# Reading a nanobody interface, mutation by mutation

The target is the STAS domain-containing protein from Nitrospiria, and the binder is a nanobody.

Target sequence: MYCEQRVRNGTTILECFGRFDETDTNQFVQTLEQLQGQGIRDIILNLSPVYYLDPKVVNLLIFAQQFIQANAGTISLVSPLSSVRNELIRGNIHNTIPTFESLYDAMHRPHSAYAECSS
Starting binder sequence: QVQLQESGGGLVQPGGSLRLSCAASGTIFSSKLLGWYRQAPGKERELVASISSRGNELYAESVEGRFTISRDNVKNTLYLQMNSLKPEDTAMYYCRDFATGSWGQGTQVTVSS

Co-folded model of the target and the binder:
Amino acid sequence: MYCEQRVRNGTTILECFGRFDETDTNQFVQTLEQLQGQGIRDIILNLSPVYYLDPKVVNLLIFAQQFIQANAGTISLVSPLSSVRNELIRGNIHNTIPTFESLYDAMHRPHSAYAECSS
Amino acid sequence: QVQLQESGGGLVQPGGSLRLSCAASGTIFSSKLLGWYRQAPGKERELVASISSRGNELYAESVEGRFTISRDNVKNTLYLQMNSLKPEDTAMYYCRDFATGSWGQGTQVTVSS
């Protein structure tokens, strides 16, 4: 698996590709550390190009959330309707990290829309 | 201003065990994401294990099943139980507070026949 960092409309996106399993742990942690060193606090983790997610990766995603929160940041996920999404649901990620079905939904909802109107 | 002090390193034969300790002082220990890193000569530091305030454990693939991270929130101490040690585990081991990015001074683990 590999990730590319992209910026769109001031939002940092980590776009990850291929097979996501426990062998990716150190590389993924290093990516988070690089974002911290760049002063980037708020990210969208786009898993849409991931076609396989090992159940052990759930622990890595929980680590990612806590790493980002420890640095006063926010994280949200993009996950397609697939076996990858089912694995995230099994690990209760959808109740732990804001999760969207598309990058479009993640970019148009999480950092501004729900906070601007008093409900 | 977290102070981190590692201990428990040493020389051990392959297949042996060691238990590392990291004493933390300063801010609230129980709310922290903490971890162990290691650095072998000529290599970059790498994550070995981490543990969250809720007890979520993460391990590097190379140590999975052999090492166990734990925390004692009463004693403000982080532990790494290392079993079935191999020569490739030889490194300086550091504990880390991810919120501050603070490191300890390190404790040497040497696995040699």

Every structure and every binding effect described here is computed, not measured, so whether any of these designs really binds is unknown. Residues are numbered sequentially along each chain, not by an antibody scheme. Each round mutates the running best, which is replaced only by a variant predicted to bind more strongly.

## CDR1 and CDR2 around target F63

Round 1 combines L33F in CDR1 with L58V in CDR2. Binder L33 rests against target F63, Q66 and F67, while binder L58 touches target T25, N59, L60 and F63. The interaction made by the L33F, L58V variant is predicted to lose a great deal of strength against the running best, which stays in place. The model finds no dependable placement for the new side chains, so contacts cannot explain the drop. Both replacements are still hydrophobic, so loss of greasy character is not an obvious cause.

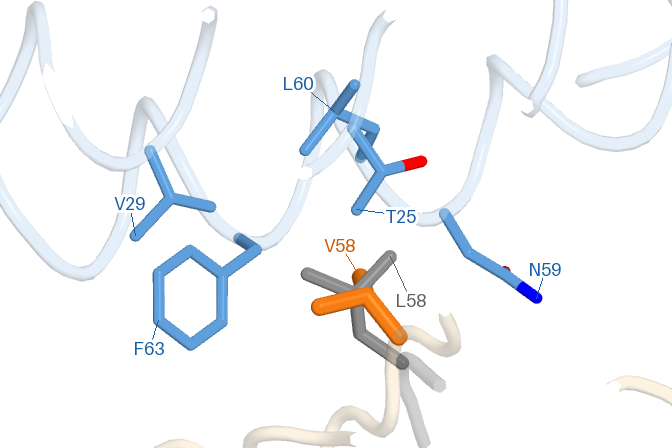
Close-up of L58V, with the old side chain in gray, the new one in orange and target residues T25, V29, N59, L60 and F63 in blue. Each close-up shows one of several predicted models, with close polar atoms joined by dashes; the text follows the consensus of the predictions, so the two can differ.

Round 2 tries L33I, S52L and F98I. Binder S52, in CDR2, only grazes target Q66; binder F98, in CDR3, lies against target F63 and F67. The triple variant is predicted to be a weaker binder than the running best, which is kept. The whole pose shifts. I33 now meets target T25 and F63, L52 meets V29, and I98 keeps F63 but loses F67. Elsewhere, binder Y37, N56 and L58 each give up a contact. Isoleucine has no aromatic ring to offer the target's phenylalanines, which may contribute.

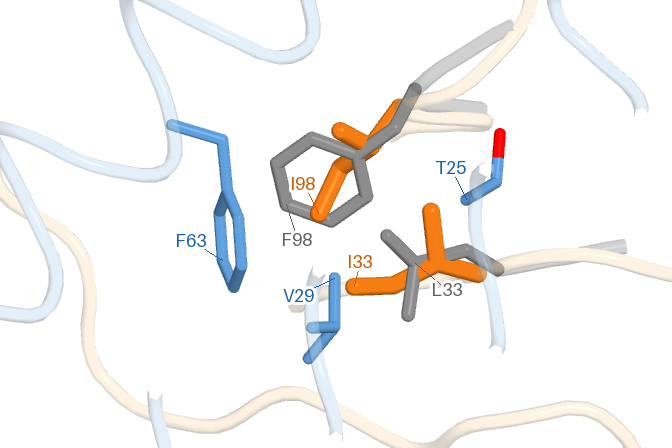
Close-up of L33I and F98I, the old binder laid onto the new pose, with target T25, V29 and F63.

Round 3 pairs L33I with N56Q. Binder N56, in CDR2, uses its side chain to hydrogen-bond the backbone of target N59 and also touches target I62. All told, the L33I, N56Q variant is predicted to bind the target far more weakly, and the running best stands. Neither new side chain is placed reliably. Glutamine keeps asparagine's amide but is longer, so it may not fit the same spot; the round cannot separate that from the effect of I33.

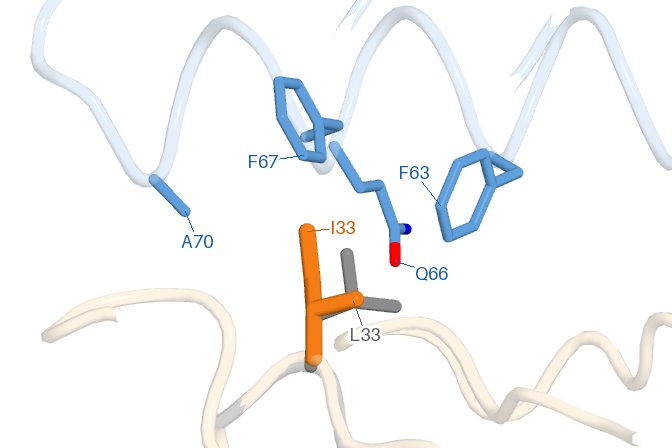
Close-up of L33I, the variant laid onto the earlier design's pose, with target F63, Q66, F67 and A70.

## The polar side of CDR2 and the reach of CDR3

Round 4 makes S53V and N56D, both in CDR2. Binder S53 has only slight contact with target Q66; N56 holds the N59 backbone and touches I62, as before. S53V with N56D, applied to this binder, is predicted to yield a binder about equivalent to the running best, so the design carried forward does not change. D56 swaps its old contacts for a hydrogen bond to target Q66, and V53 has no steady contact. Binder L47 gains target F63, but R96 loses its salt bridge with target E33 and E61 its contact with E22. Gains and losses may roughly cancel.

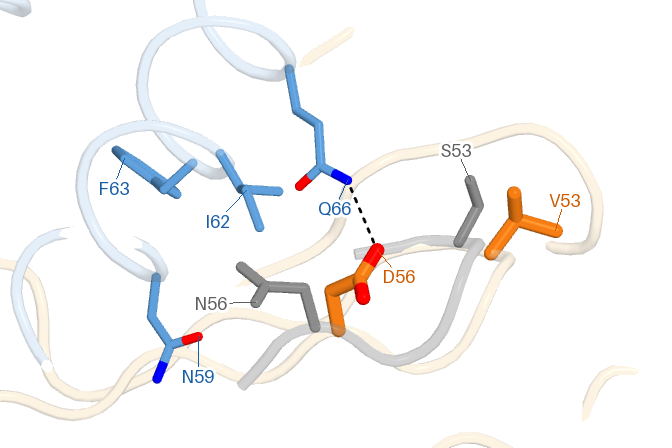
Close-up of N56D and S53V, with target N59, I62, F63 and Q66.

Round 5 brings together R54N in CDR2 with F98Y and G101N in CDR3. Binder R54 and G101 have no steady target contact, while F98 sits on target F63 and F67. The short version for R54N, F98Y, G101N: likely better binding, by prediction, and this variant becomes the running best. Y98 keeps both phenylalanine contacts, N54 lightly meets target Q66, and N101 still touches nothing steadily. Binder N56 adds contact with target N59, while Y37 loses some contact with E33. Tyrosine keeps the aromatic ring and adds a polar group, but these contacts do not fully account for the gain.

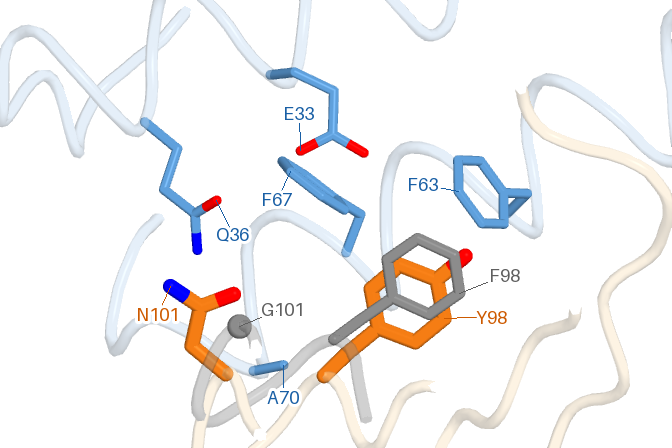
Close-up of F98Y and G101N, with target E33, Q36, F63, F67 and A70.

Round 6 applies S50I and Y59H, both in CDR2. Binder S50 touches target F63, and Y59 makes only marginal contact with target T25. The interaction made by the S50I, Y59H variant is predicted to be far weaker than that of the running best, which remains. No trustworthy pose emerges. Isoleucine is much bulkier than serine, so crowding near F63 is possible, though Y59H changes at the same time.

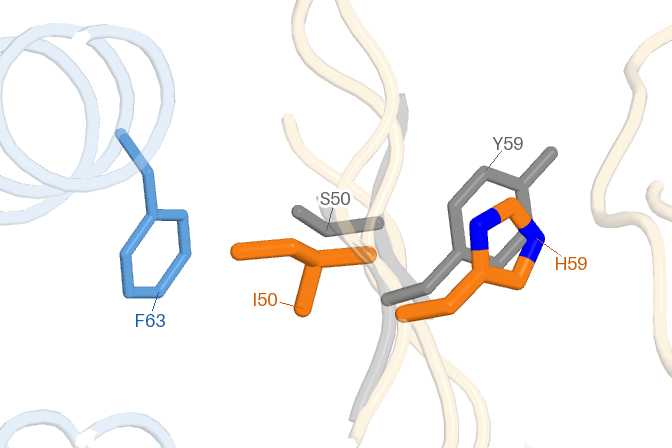
Close-up of S50I and Y59H, with target F63.

Round 7 joins L33Y in CDR1 to R96K in CDR3. Binder L33 still covers target F63, Q66 and F67; R96 forms a salt bridge with target E33 and a hydrogen bond with Q36. The L33Y, R96K variant is predicted to be a much weaker binder than the running best, which is retained. Again the model settles on no clear arrangement. Lysine preserves the positive charge, so charge alone does not explain the result; tyrosine brings a polar group to a largely greasy contact.

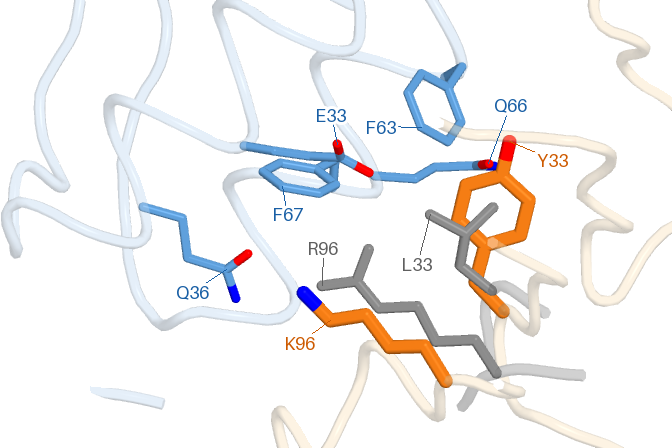
Close-up of L33Y and R96K, with target E33, Q36, F63, Q66 and F67.

Round 8 changes three CDR2 positions: S52T, N54Q and L58F. Binder S52 and N54 both touch target Q66 lightly, and L58 lies among T25, N59, L60 and F63. All told, the triple variant is predicted to bind the target far more weakly, so it is set aside. T52 reaches F63 and Q66, and F58 trades N59 for V29. Binder S53 and E57 gain hydrogen bonds, to target Q66 and N59, but E46 loses its bond to N26 and N56 its bond to the N59 backbone. The larger F58 may disturb these neighbors.

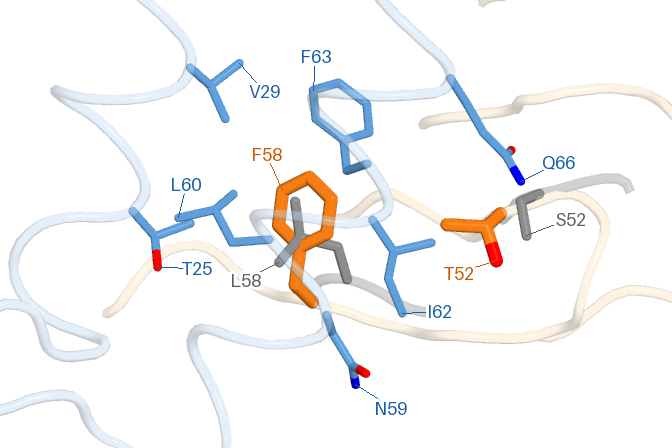
Close-up of L58F and S52T, with target T25, V29, N59, L60, I62, F63 and Q66.

## Target F63, Q66 and E33 under the loops

Round 9 pairs L33F with S52H. Binder L33 touches target F63, Q66 and F67, and S52 merely brushes Q66. L33F with S52H, applied to this binder, is predicted to yield a tighter binder of the target, and it becomes the running best. F33 keeps all three contacts, while H52 now lies firmly against Q66. The larger, polar histidine probably suits that glutamine better than serine does, although the two mutations share the credit.

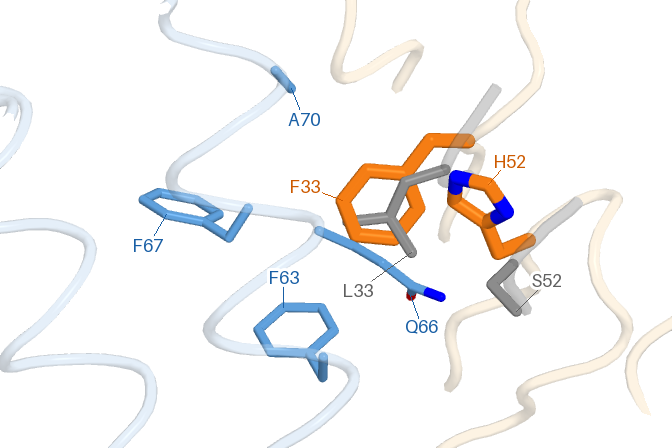
Close-up of L33F and S52H, with target F63, Q66, F67 and A70.

Round 10 introduces S50R, L58Y and R96W. Binder S50 touches target F63, L58 sits among T25, N59, L60 and F63, and R96 pairs with E33 and Q36. The short version for S50R, L58Y, R96W: likely much worse binding, by prediction, and the running best holds. The new side chains have no reliable placement. Tryptophan cannot replace arginine's charge opposite E33, one plausible cost among three changes.

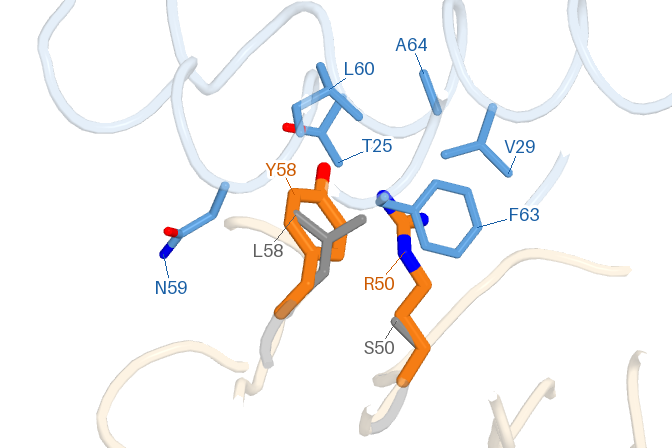
Close-up of L58Y and S50R, the variant laid onto the earlier design's pose, with target T25, V29, N59, L60, F63 and A64.

Round 11 sets S50D, L58G and Y98W together. Binder S50 and L58 keep the contacts just described, and Y98 covers target F63 and F67. The interaction made by this variant is predicted to lose much of its strength against the running best, which is unchanged. No dependable pose is found. Glycine has no side chain to fill L58's greasy place, and aspartate puts a charge near F63; either could hurt.

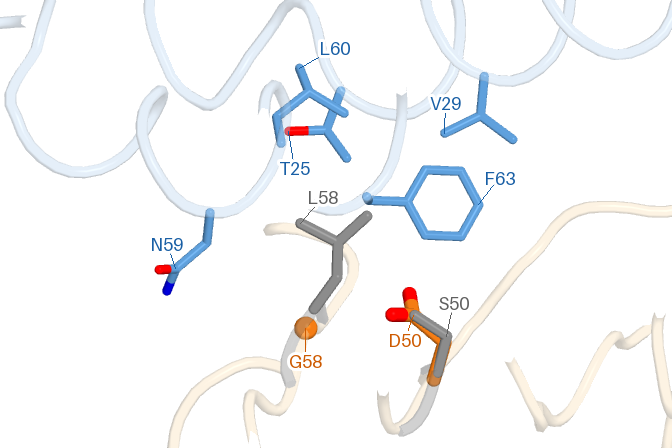
Close-up of L58G and S50D, the variant laid onto the earlier design's pose, with target T25, V29, N59, L60 and F63.

Round 12 tests H52Q, N56F and A99L. Binder H52 lies on target Q66, N56 bonds to the N59 backbone and touches I62, and A99, in CDR3, skims A70. The variant is predicted to be a weaker binder than the running best, which stays. Q52 still meets Q66, L99 still only skims A70, and F56 touches N59 and I62 but cannot make N56's side-chain hydrogen bond. That loss is a reasonable suspect.

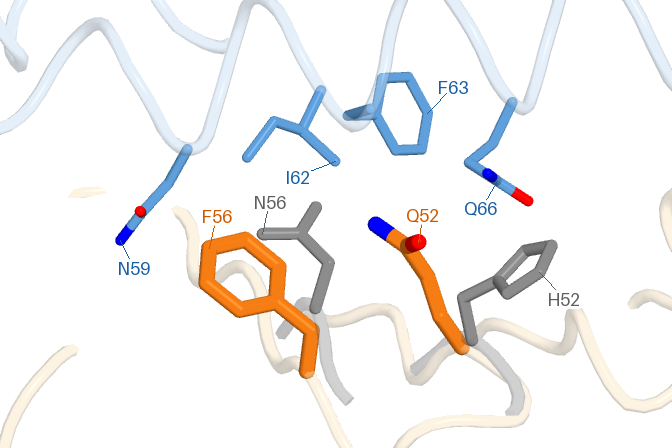
Close-up of N56F and H52Q, with target N59, I62, F63 and Q66.

Round 13 carries S50T, R96Q and Y98V. Binder S50 meets target F63, R96 holds E33 and Q36, and Y98 covers F63 and F67. All told, this variant is predicted to bind the target far more weakly, and it is dropped. Its pose is unresolved. Glutamine lacks arginine's charge and valine lacks tyrosine's ring, so two kinds of contact may suffer at once.

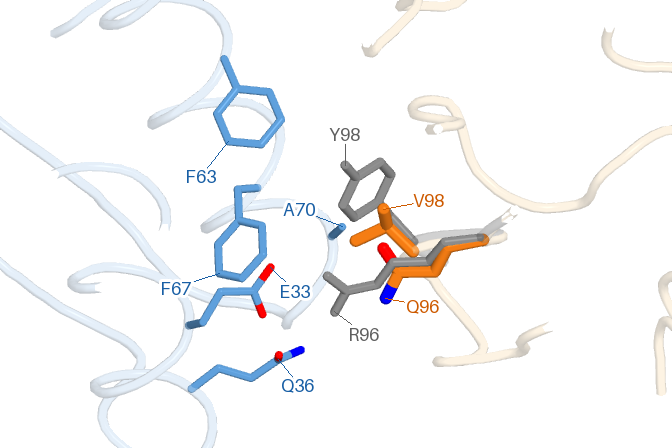
Close-up of Y98V and R96Q, the variant laid onto the earlier design's pose, with target E33, Q36, F63, F67 and A70.

Round 14 uses S50G, Y98W and N101Y. Binder S50 and Y98 have the contacts just given; N101 has slight contact with target Q36. These mutations, applied to this binder, are predicted to yield a much looser binder, so the running best persists. The model gives no firm placement. W98 is aromatic, so losing a ring is not the explanation; its bulk may be.

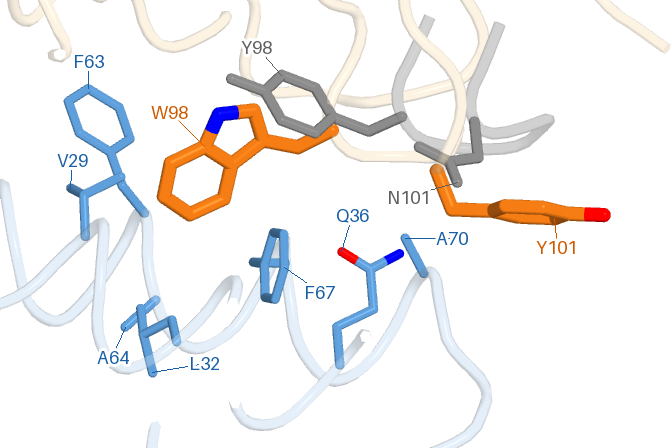
Close-up of Y98W and N101Y, with target V29, L32, Q36, F63, A64, F67 and A70.

Round 15 combines F33Y, N54S and L58T. Binder F33 rests on target F63, Q66 and F67, N54 hydrogen-bonds Q66, and L58 touches T25, N59, L60 and F63. The short version for F33Y, N54S, L58T: likely much worse binding, by prediction, with no change to the running best. The pose is again uncertain. Y33 and T58 both add polarity where the old side chains are greasy, a possible cause.

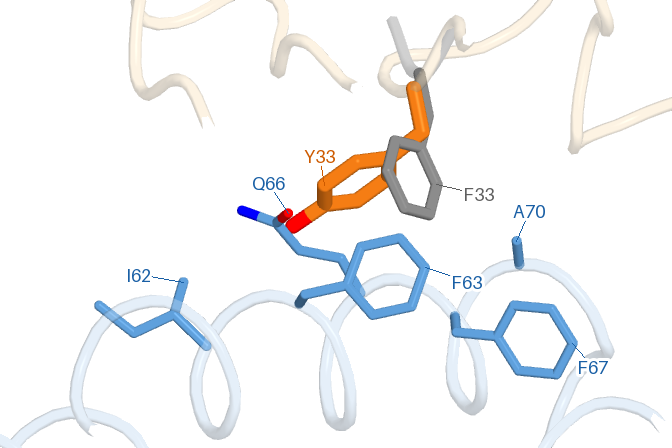
Close-up of F33Y, the variant laid onto the earlier design's pose, with target I62, F63, Q66, F67 and A70.

## CDR2 and CDR3 side by side

Round 16 makes I28T in CDR1 with N54S and L58V in CDR2. Binder I28 has no steady target contact; N54 and L58 have the contacts described in the previous round. The interaction made by the I28T, N54S, L58V variant is predicted to gain strength over the running best, whose place it takes. S54 keeps the bond to target Q66, V58 keeps N59, L60 and F63 but releases T25, and H52 gains a hydrogen bond to Q66. That added bond may help. V58 and F33, together in round 1's weaker variant, now coexist in a stronger one, so surroundings matter.

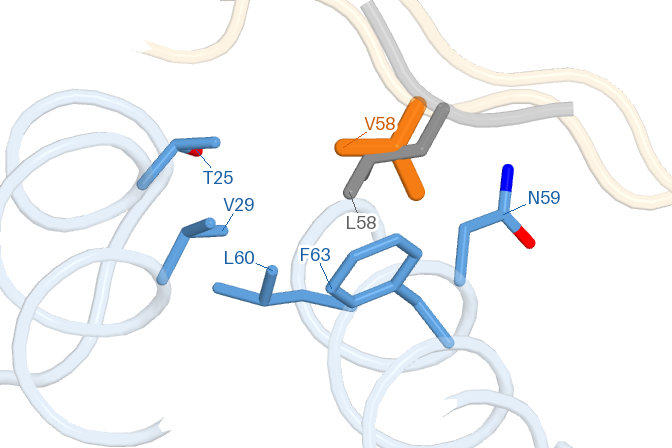
Close-up of L58V, with target T25, V29, N59, L60 and F63.

Round 17 applies S50G, Y98H and N101Q. Binder S50 touches target F63, Y98 covers F63 and F67, and N101 skims Q36. The variant is predicted to be a much weaker binder than the running best, which is kept. No placement is dependable. Histidine is smaller and more polar than tyrosine, perhaps a poorer partner for two phenylalanines.

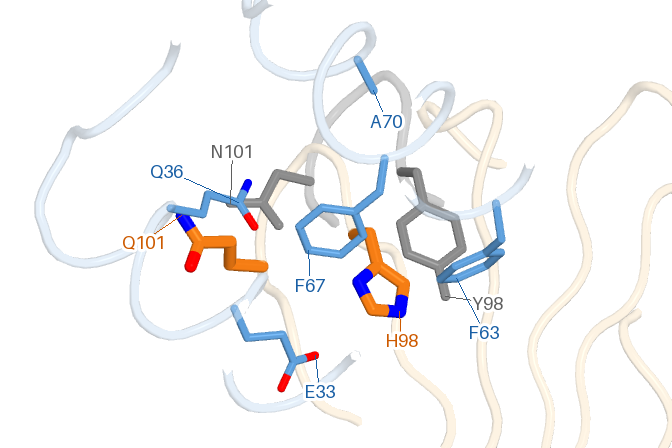
Close-up of Y98H and N101Q, with target E33, Q36, F63, F67 and A70.

Round 18 tries S54N, Y59W and Y98N. Binder S54 hydrogen-bonds target Q66, Y59 grazes T25, and Y98 covers F63 and F67. All told, this variant is predicted to bind the target far more weakly, leaving the running best in place. N98 retains only faint contact with F63 and A70, N54 only a light touch on Q66, and H52 loses its bond there; W59 grazes T25 as before. Asparagine's lack of an aromatic ring likely matters.

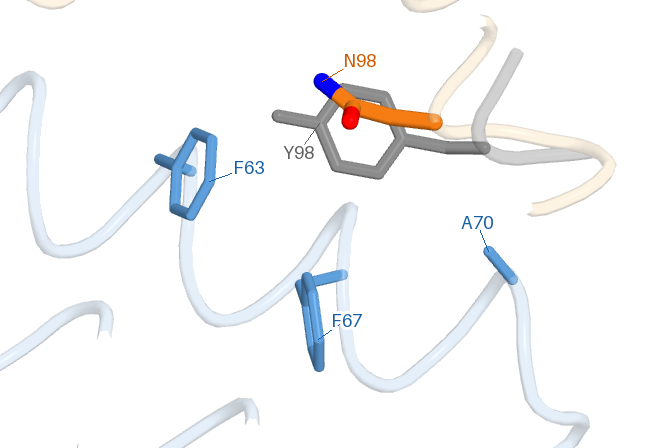
Close-up of Y98N, with target F63, F67 and A70.

Round 19 sets S50I, H52N and Y98F together. Binder S50 touches target F63, H52 bonds to and lies against Q66, and Y98 covers F63 and F67. The three mutations, applied to this binder, are predicted to yield a much looser binder, and the running best is kept. I50 reaches V29 and F63, but N52 hardly meets Q66 and F98 keeps only F67. L47 gains a backbone bond to N26, while E46, S54 and N56 lose hydrogen bonds to N26, Q66 and the N59 backbone. The lost polar contacts probably outweigh the added greasy one.

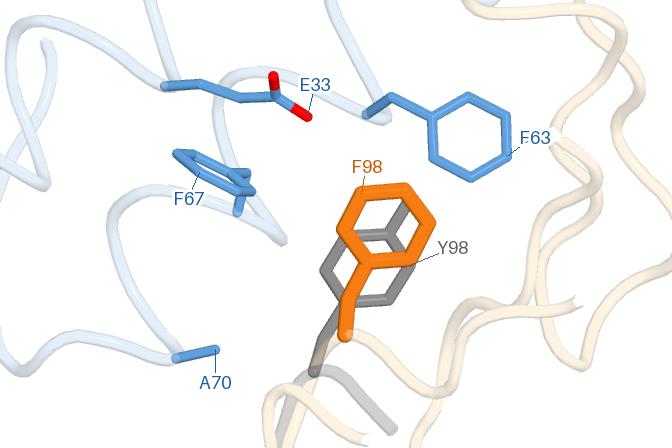
Close-up of Y98F, with target E33, F63, F67 and A70.

## The complete complex

The overall best is the round 16 variant, predicted to bind far more strongly than the starting design. It carries I28T, L33F, S52H, R54S, L58V, F98Y and G101N.

Final binder sequence: QVQLQESGGGLVQPGGSLRLSCAASGTTFSSKFLGWYRQAPGKERELVASIHSSGNEVYAESVEGRFTISRDNVKNTLYLQMNSLKPEDTAMYYCRDYATNSWGQGTQVTVSS

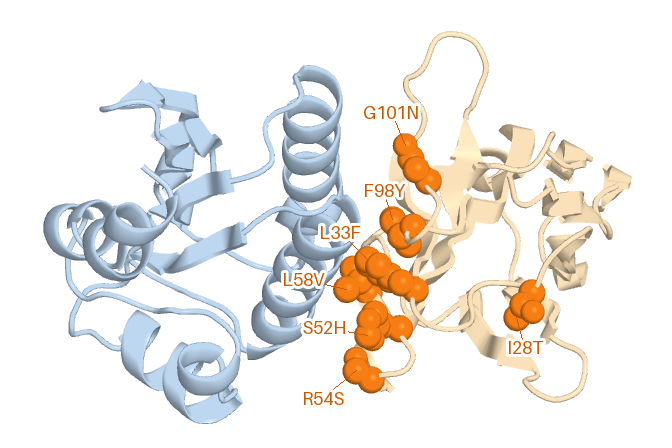
The whole final complex, target in pale blue and binder in pale orange, with the side chains that differ from the start as orange spheres.

## What this target wants from a binder

The predictions favor an aromatic pair, F33 and Y98, over target F63 and F67. At 33, isoleucine and tyrosine appear only in weaker variants; at 98, so do isoleucine, valine, histidine, asparagine and tryptophan. Position 58 favors a mid-sized greasy side chain, valine or leucine, over phenylalanine, tyrosine, threonine or glycine.

Around this core, polar contacts count. H52 and S54 serve target Q66, and N56 holds the N59 backbone, though N56D with S53V comes out about even. R96 answers target E33 and Q36; lysine, glutamine and tryptophan there all occur in much weaker variants. Yet round 4 loses the salt bridge without a predicted penalty, so its worth is uncertain.

Position 50 is best left as serine: glycine, threonine, aspartate, arginine and isoleucine all accompany large predicted losses. No round tests any of these mutations alone, so each lesson is a tendency, not a verdict. Binder E61 and E64, untested here, sit near target E22 with the same charge, and a neutral or positive side chain there would be a sensible mutation to examine.